Side-chain swaps in a nanobody against a DUF4397 protein

The surface this nanobody covers is the exposed edge of a β-strand, together with neighbouring strands and loops, on a DUF4397 domain-containing protein from Chitinophagaceae. All structures and effects here are computational: each verdict rests on a score for a predicted interface, with no assay behind it.

Target sequence: MRALVLGDDLTAPAAGKAHIRFLHLSPDAPNVDIELARTGASSINLTNIPYVGPTPAANLNVFTPVDAGDYTVNVRAAGTSPVVLTAPLTFTAGKIYTIYARGLLANGVGTADGLGASVILHN

Starting nanobody: EVQLVESGGGLVQPGGSLRLSCAASGFTVSDYLVAWFRQAPGKEREGVSGIFSGNRITYYADSVKGRFTISSDNAKNTVYLQMNSLRPEDTAVYYCARGPTTRPGNLDEEDMGYWGKGTLVTVSS

A model of the two together, with the target as the first chain:
């Protein structure tokens, strides 16, 4: 097993913004759709995100700017309606985050060794 | 010259469907945010949906999630809005707009640099 090493673009977010990146690190889960939802604004959706795999796509290091605030993050199998993971997350202005799916779907959702999500704060 | 030409509007009954098209020229749709806005009589223009197809990102207003789907055909340089389960409150002039090359945190009218002339959608019995 080898470590996944990605370069990080830590360019400071513009005023009122945070930067987020999503990595799919659950090897037995399908491609996922990620919804970043908040009341009173349009949802931001990352579509059909593949497992990173042993040869990551060149664009996995792309951070997406988002308005700072309180979000519900919903994860779905790509192209489906049921939500498989949901979590509240707050993105603070000026901060840079990686959100990643991790664990094995075969071990269940939300269990200690199963499919779940984690967050890294980069600054 | 940047141009955005909307089509596909019309009169439809509640529960019906329409597909709007935004044919773009003068730029490559996959390089920019392309979005649909709508303006109902007596209301401010509001963001409906957007797509940044080069980065797998879409945007949906809460009021249309699950009913509307945005897509692109990059070979035809065209963006589509499939509108299902239409309601009377969806009645509006729908505008296609080109936004920035960067990914916005929301669909804001102020970020759009170019606008089409709009296509009328009427949802009525």

Residues are numbered sequentially along each chain, not by an antibody scheme. At the start, binder R56, T58 and Y60 pair backbone to backbone with target T47, N45 and S43, laying CDR2 and the adjoining framework along the strand. From CDR3, binder R103 rests on target T64 and P65. Each mutant is compared with the baseline, the best design up to that point.

1. G54M, in CDR2, is superior by the score. The glycine has no steady contact with the target, whereas the methionine hydrogen-bonds through its backbone to target N59, in a short helix. Binder N55 gains a bond to the backbone of that same residue, and binder R56 settles against target T47 and L60 while giving up one bond to T47. Since the new contact at 54 uses the backbone, the benefit may come from restraining a flexible turn. G54M joins the baseline.

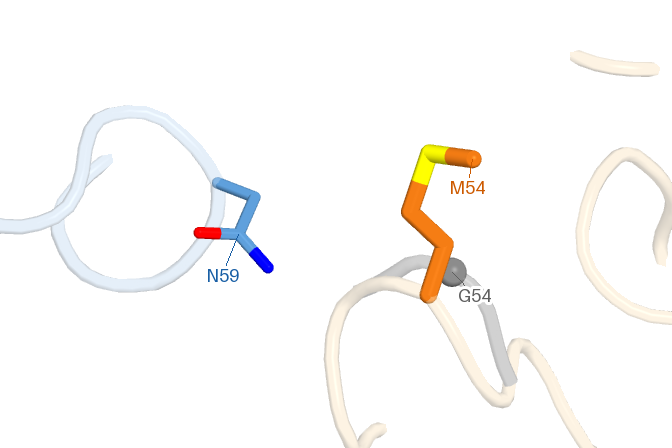
G54M beside target N59, with the old side chain in gray, the new one in orange and target residues in blue. Throughout, dashed lines are the polar contacts of just the one model drawn; the text follows the consensus of the predictions, so the two can differ.

2. With T58S, predicted affinity is lower. Serine keeps both hydrogen bonds that the CDR2 threonine makes with target N45, and binder I57 and R103 even add packing on target T64 and V62, respectively. The contacts therefore do not explain the loss, though serine may be too small and flexible to support this strand. T58 stays.

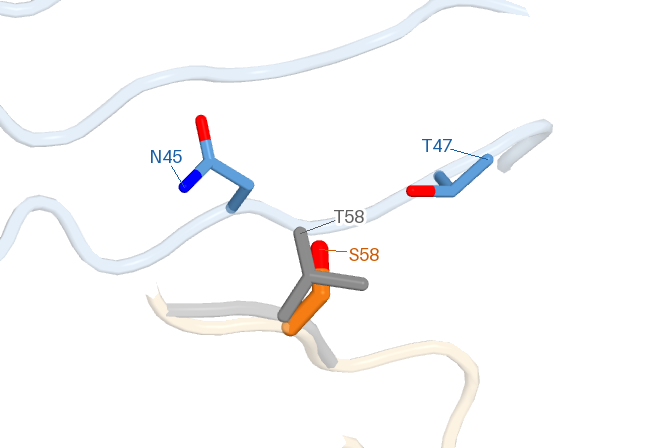
T58S with target N45 and T47.

3. R56P is far inferior by the score. The CDR2 arginine pairs with the backbone of target T47, bonds to the backbone of N48, and lies against T47 and L60. With proline, the model cannot place the nanobody reliably. Proline has neither a backbone NH nor a long side chain, so it probably compromises both kinds of contact. The swap is dropped.

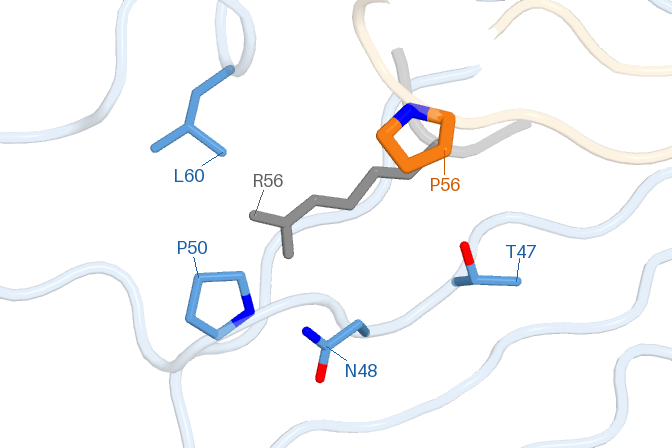
R56P with target T47, N48, P50 and L60.

4. Predicted affinity falls sharply with I57F. In the baseline, this CDR2 isoleucine only grazes target I44, N45 and T64, yet the mutant has no dependable binding pose. A rigid aromatic ring may be too bulky so close to the paired strands. Light contact does not always mean spare room, and I57 is retained.

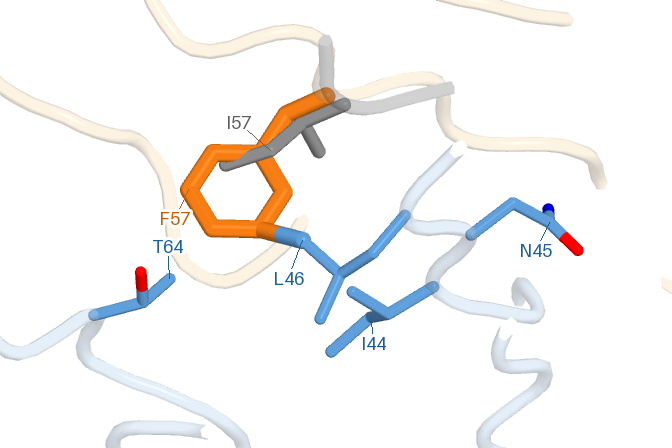
I57F among target I44, N45, L46 and T64.

5. Y59R also has much lower predicted affinity. The tyrosine, at the end of CDR2, packs against target I44, and with arginine the modelled complex becomes uncertain. A flexible, charged side chain is plausibly a poor substitute for a ring covering a hydrophobic residue. The baseline keeps Y59.

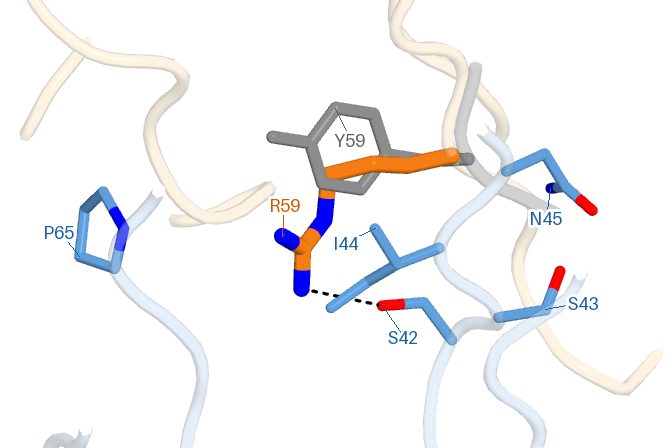
Y59R with target S42, S43, I44, N45 and P65.

6. The CDR3 swap P104A proves far inferior by the score. Proline brushes target P65, and alanine brushes T64 and P65. Elsewhere, binder R56 and I57 actually gain contacts, so the interface offers no clear explanation. Proline restricts its own backbone and may hold CDR3 in a useful shape. It remains in place.

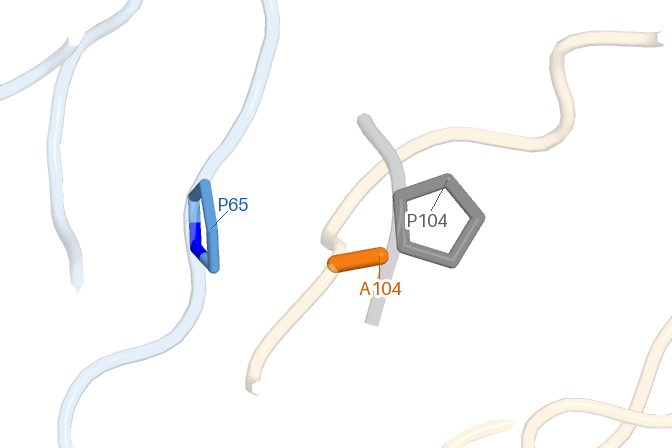
P104A next to target P65.

7. Combining R56N and Y59R makes predicted affinity much lower. The pair removes the arginine that reaches target T47, N48 and L60 and the tyrosine that covers target I44, and no trustworthy pose emerges. Y59R does this by itself, so the mutant says little about asparagine at 56, beyond its failure to compensate. Neither swap is kept.

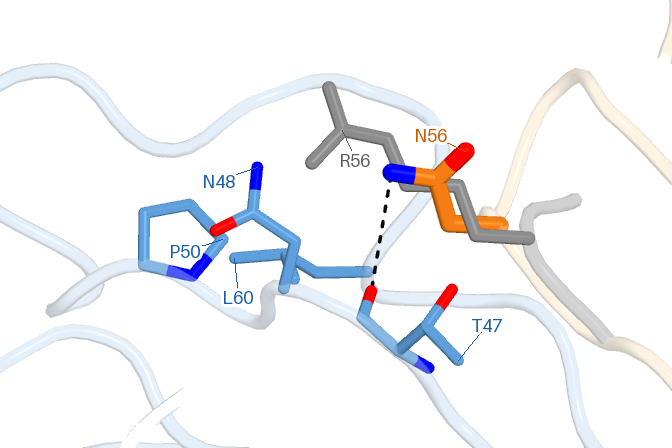
R56N with target T47, N48, P50 and L60.

8. By the score, L107K is far inferior. The CDR3 leucine makes only glancing contact with target S42, but with lysine the model finds no convincing way to dock the nanobody. That small contact hardly accounts for the effect. The leucine's hydrophobic side chain may instead help organize the binder's own loop, and it stays.

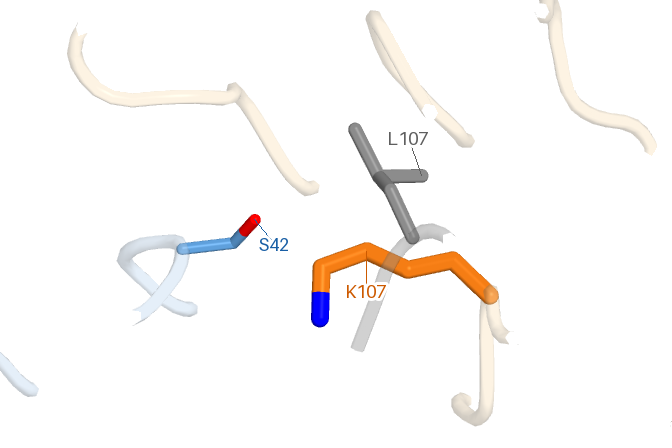
L107K near target S42.

9. R56Y leaves predicted affinity far below the baseline. The arginine's contacts with target T47, N48 and L60 give way to an unresolved pose. Tyrosine has an ordinary backbone NH, so the loss of that group in proline cannot be the whole story at this position. The site seems to suit arginine's flexible stem and hydrogen-bonding tip. R56 is retained.

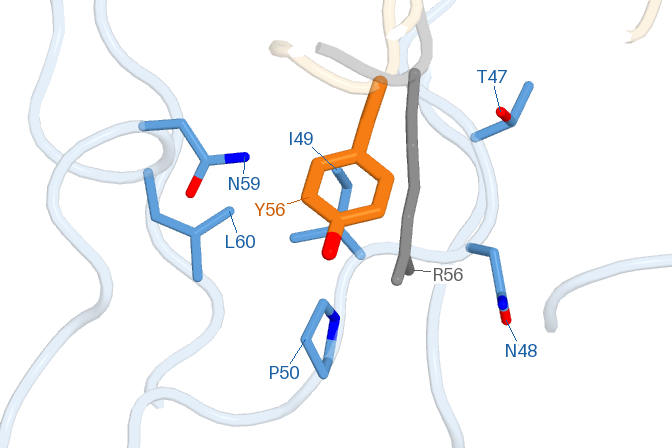
R56Y with target T47, N48, I49, P50, N59 and L60.

10. Together, G105A and N106S in CDR3 raise predicted affinity. The glycine lightly touches target K17, I44, P65, V66 and D67, while alanine packs against K17, P65 and V66. At 106, asparagine's hydrogen bonds to target S42 disappear, and serine just skims target D67. Binder R56 regains its bond to target T47, and binder I57 and R103 add packing on target T64 and V62. A methyl group filling a shallow hollow is a plausible reason, but neither swap is tested alone, so the credit belongs to the pair. Both enter the baseline.

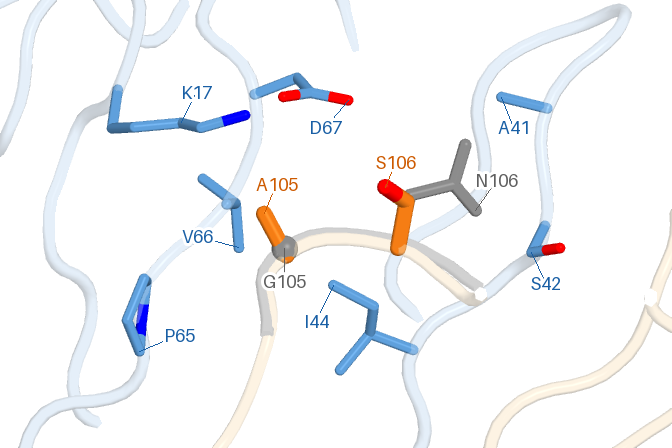
G105A and N106S with target K17, A41, S42, I44, P65, V66 and D67.

11. The double mutant T58M and A105S is far inferior by the score. In the baseline, binder T58 pairs with target N45 and binder A105 nestles against target K17, P65 and V66; the mutant cannot be positioned with confidence. Methionine might disturb the strand, or serine's hydroxyl might sit badly against nonpolar atoms. The two effects cannot be separated, and both swaps are discarded.

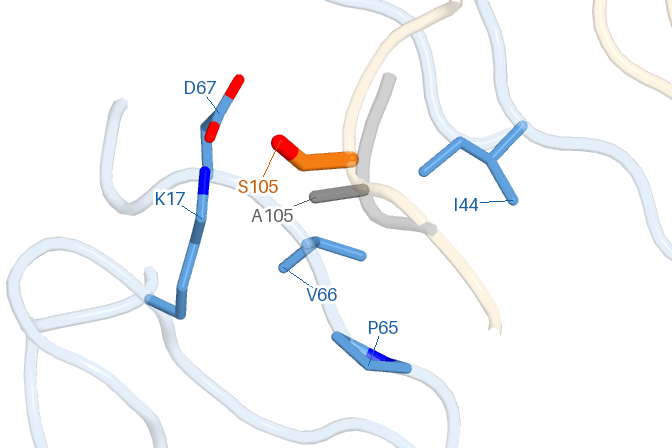
A105S, laid onto the earlier design's pose, with target K17, I44, P65, V66 and D67.

12. For L107Q, predicted affinity is much lower. Leucine now has no persistent target contact, whereas glutamine hydrogen-bonds to target S42. Binder D108 also gains a salt bridge to target K17, and binder P104 packs on target T64. However, binder I57, Y60 and R103 lose their packing on target L46, N45 and V62, respectively. As with lysine, a polar replacement may unsettle the loop, and the new polar bonds evidently do not make up for it. L107 stays.

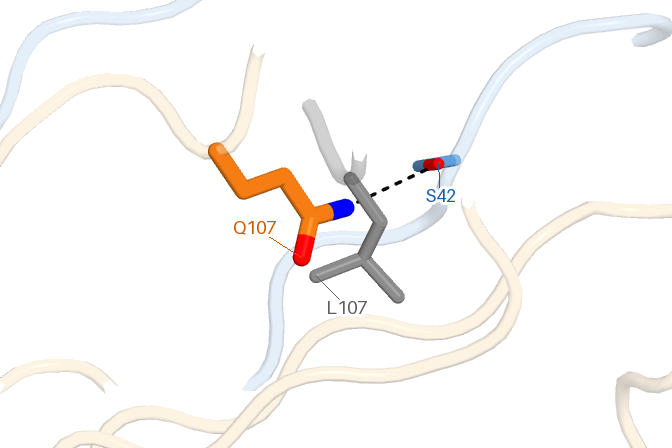
L107Q near target S42.

13. I57L is about level with the baseline by the score. Isoleucine by now packs on target L46 and T64, and leucine does the same. Set beside the phenylalanine mutant, this suggests that the site accepts an aliphatic side chain of this size with either branching pattern. With nothing gained, I57 is kept.

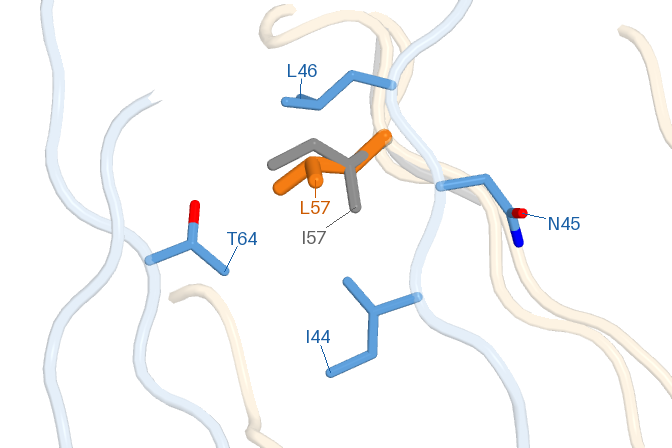
I57L among target I44, N45, L46 and T64.

14. Predicted affinity is higher with N55Y. The CDR2 asparagine hydrogen-bonds to the backbone of target N59, and tyrosine trades that bond for packing on target N59 and V62. Binder D62 also comes to rest on target G40, while binder A105 loses its packing on target P65. A broad ring covering the helix and the neighbouring valine probably offers more than one small polar contact. N55Y is carried forward.

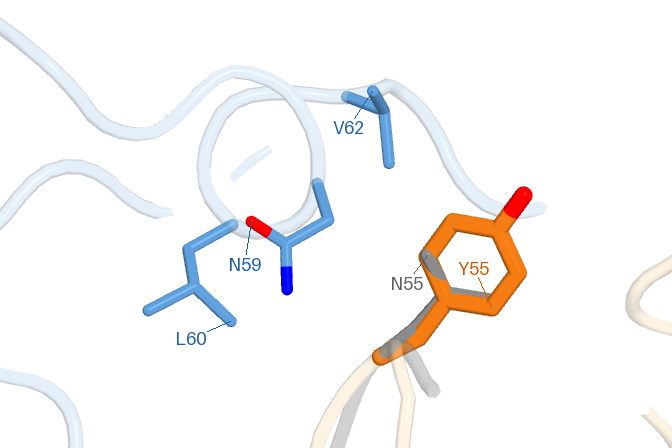
N55Y with target N59, L60 and V62.

15. T58Q leaves predicted affinity essentially unchanged. Glutamine preserves the backbone pairing with target N45, loses the threonine's other bond to that residue, and packs on target T47. In the framework, binder D62 adds packing on target A41, and binder K65 bonds to the backbones of target R38 and A41. The position can evidently take a longer polar side chain, but the extra contacts bring no net benefit, so T58 remains.

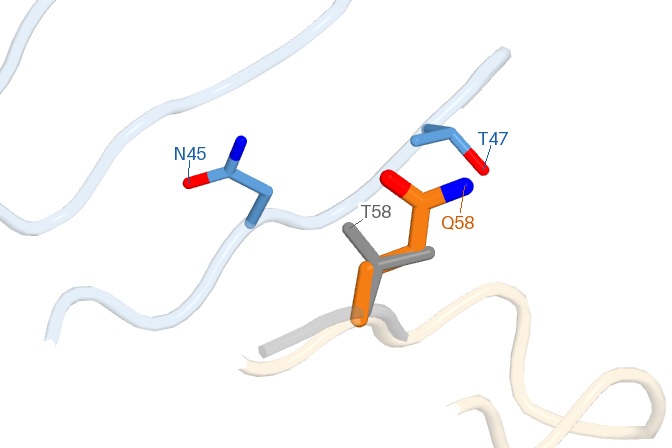
T58Q with target N45 and T47.

The best design overall is mutant 14, which carries G54M, N55Y, G105A and N106S. It is far superior to the starting nanobody by the score, and its interface is predicted with confidence.

Final nanobody: EVQLVESGGGLVQPGGSLRLSCAASGFTVSDYLVAWFRQAPGKEREGVSGIFSMYRITYYADSVKGRFTISSDNAKNTVYLQMNSLRPEDTAVYYCARGPTTRPASLDEEDMGYWGKGTLVTVSS

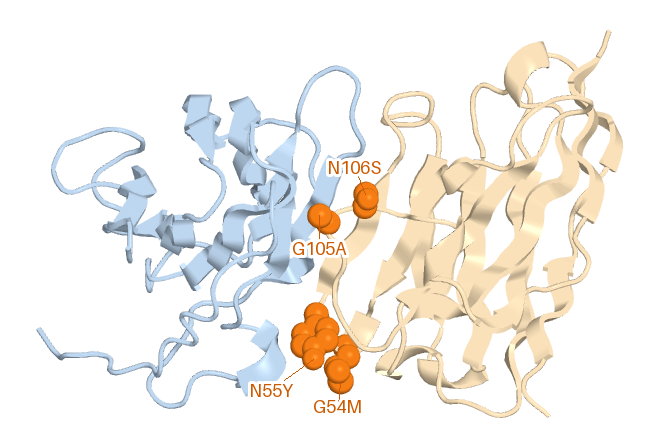
The whole final complex, with the target in pale blue, the binder in pale orange and the side chains that differ from the start as orange spheres.

For this target, the predictions favor a binder that pairs along the exposed strand, with positions 56, 58 and 60 facing target T47, N45 and S43. On that strand they prefer arginine at 56, isoleucine or leucine at 57 against target L46 and T64, threonine or glutamine at 58, and tyrosine at 59 over target I44. In the preceding turn, they favor methionine over glycine at 54 and a tyrosine ring at 55 against target N59 and V62.

In CDR3, the best model keeps R103 across target V62, F63 and T64, and places a small alanine at 105 against target K17 and V66, accompanied by serine at 106. Binder P104 and L107 are worth preserving despite their scant target contact. The predictions disfavor proline or tyrosine at 56, phenylalanine at 57, serine at 58, arginine at 59, alanine at 104, and lysine or glutamine at 107, even where a swap adds new contacts.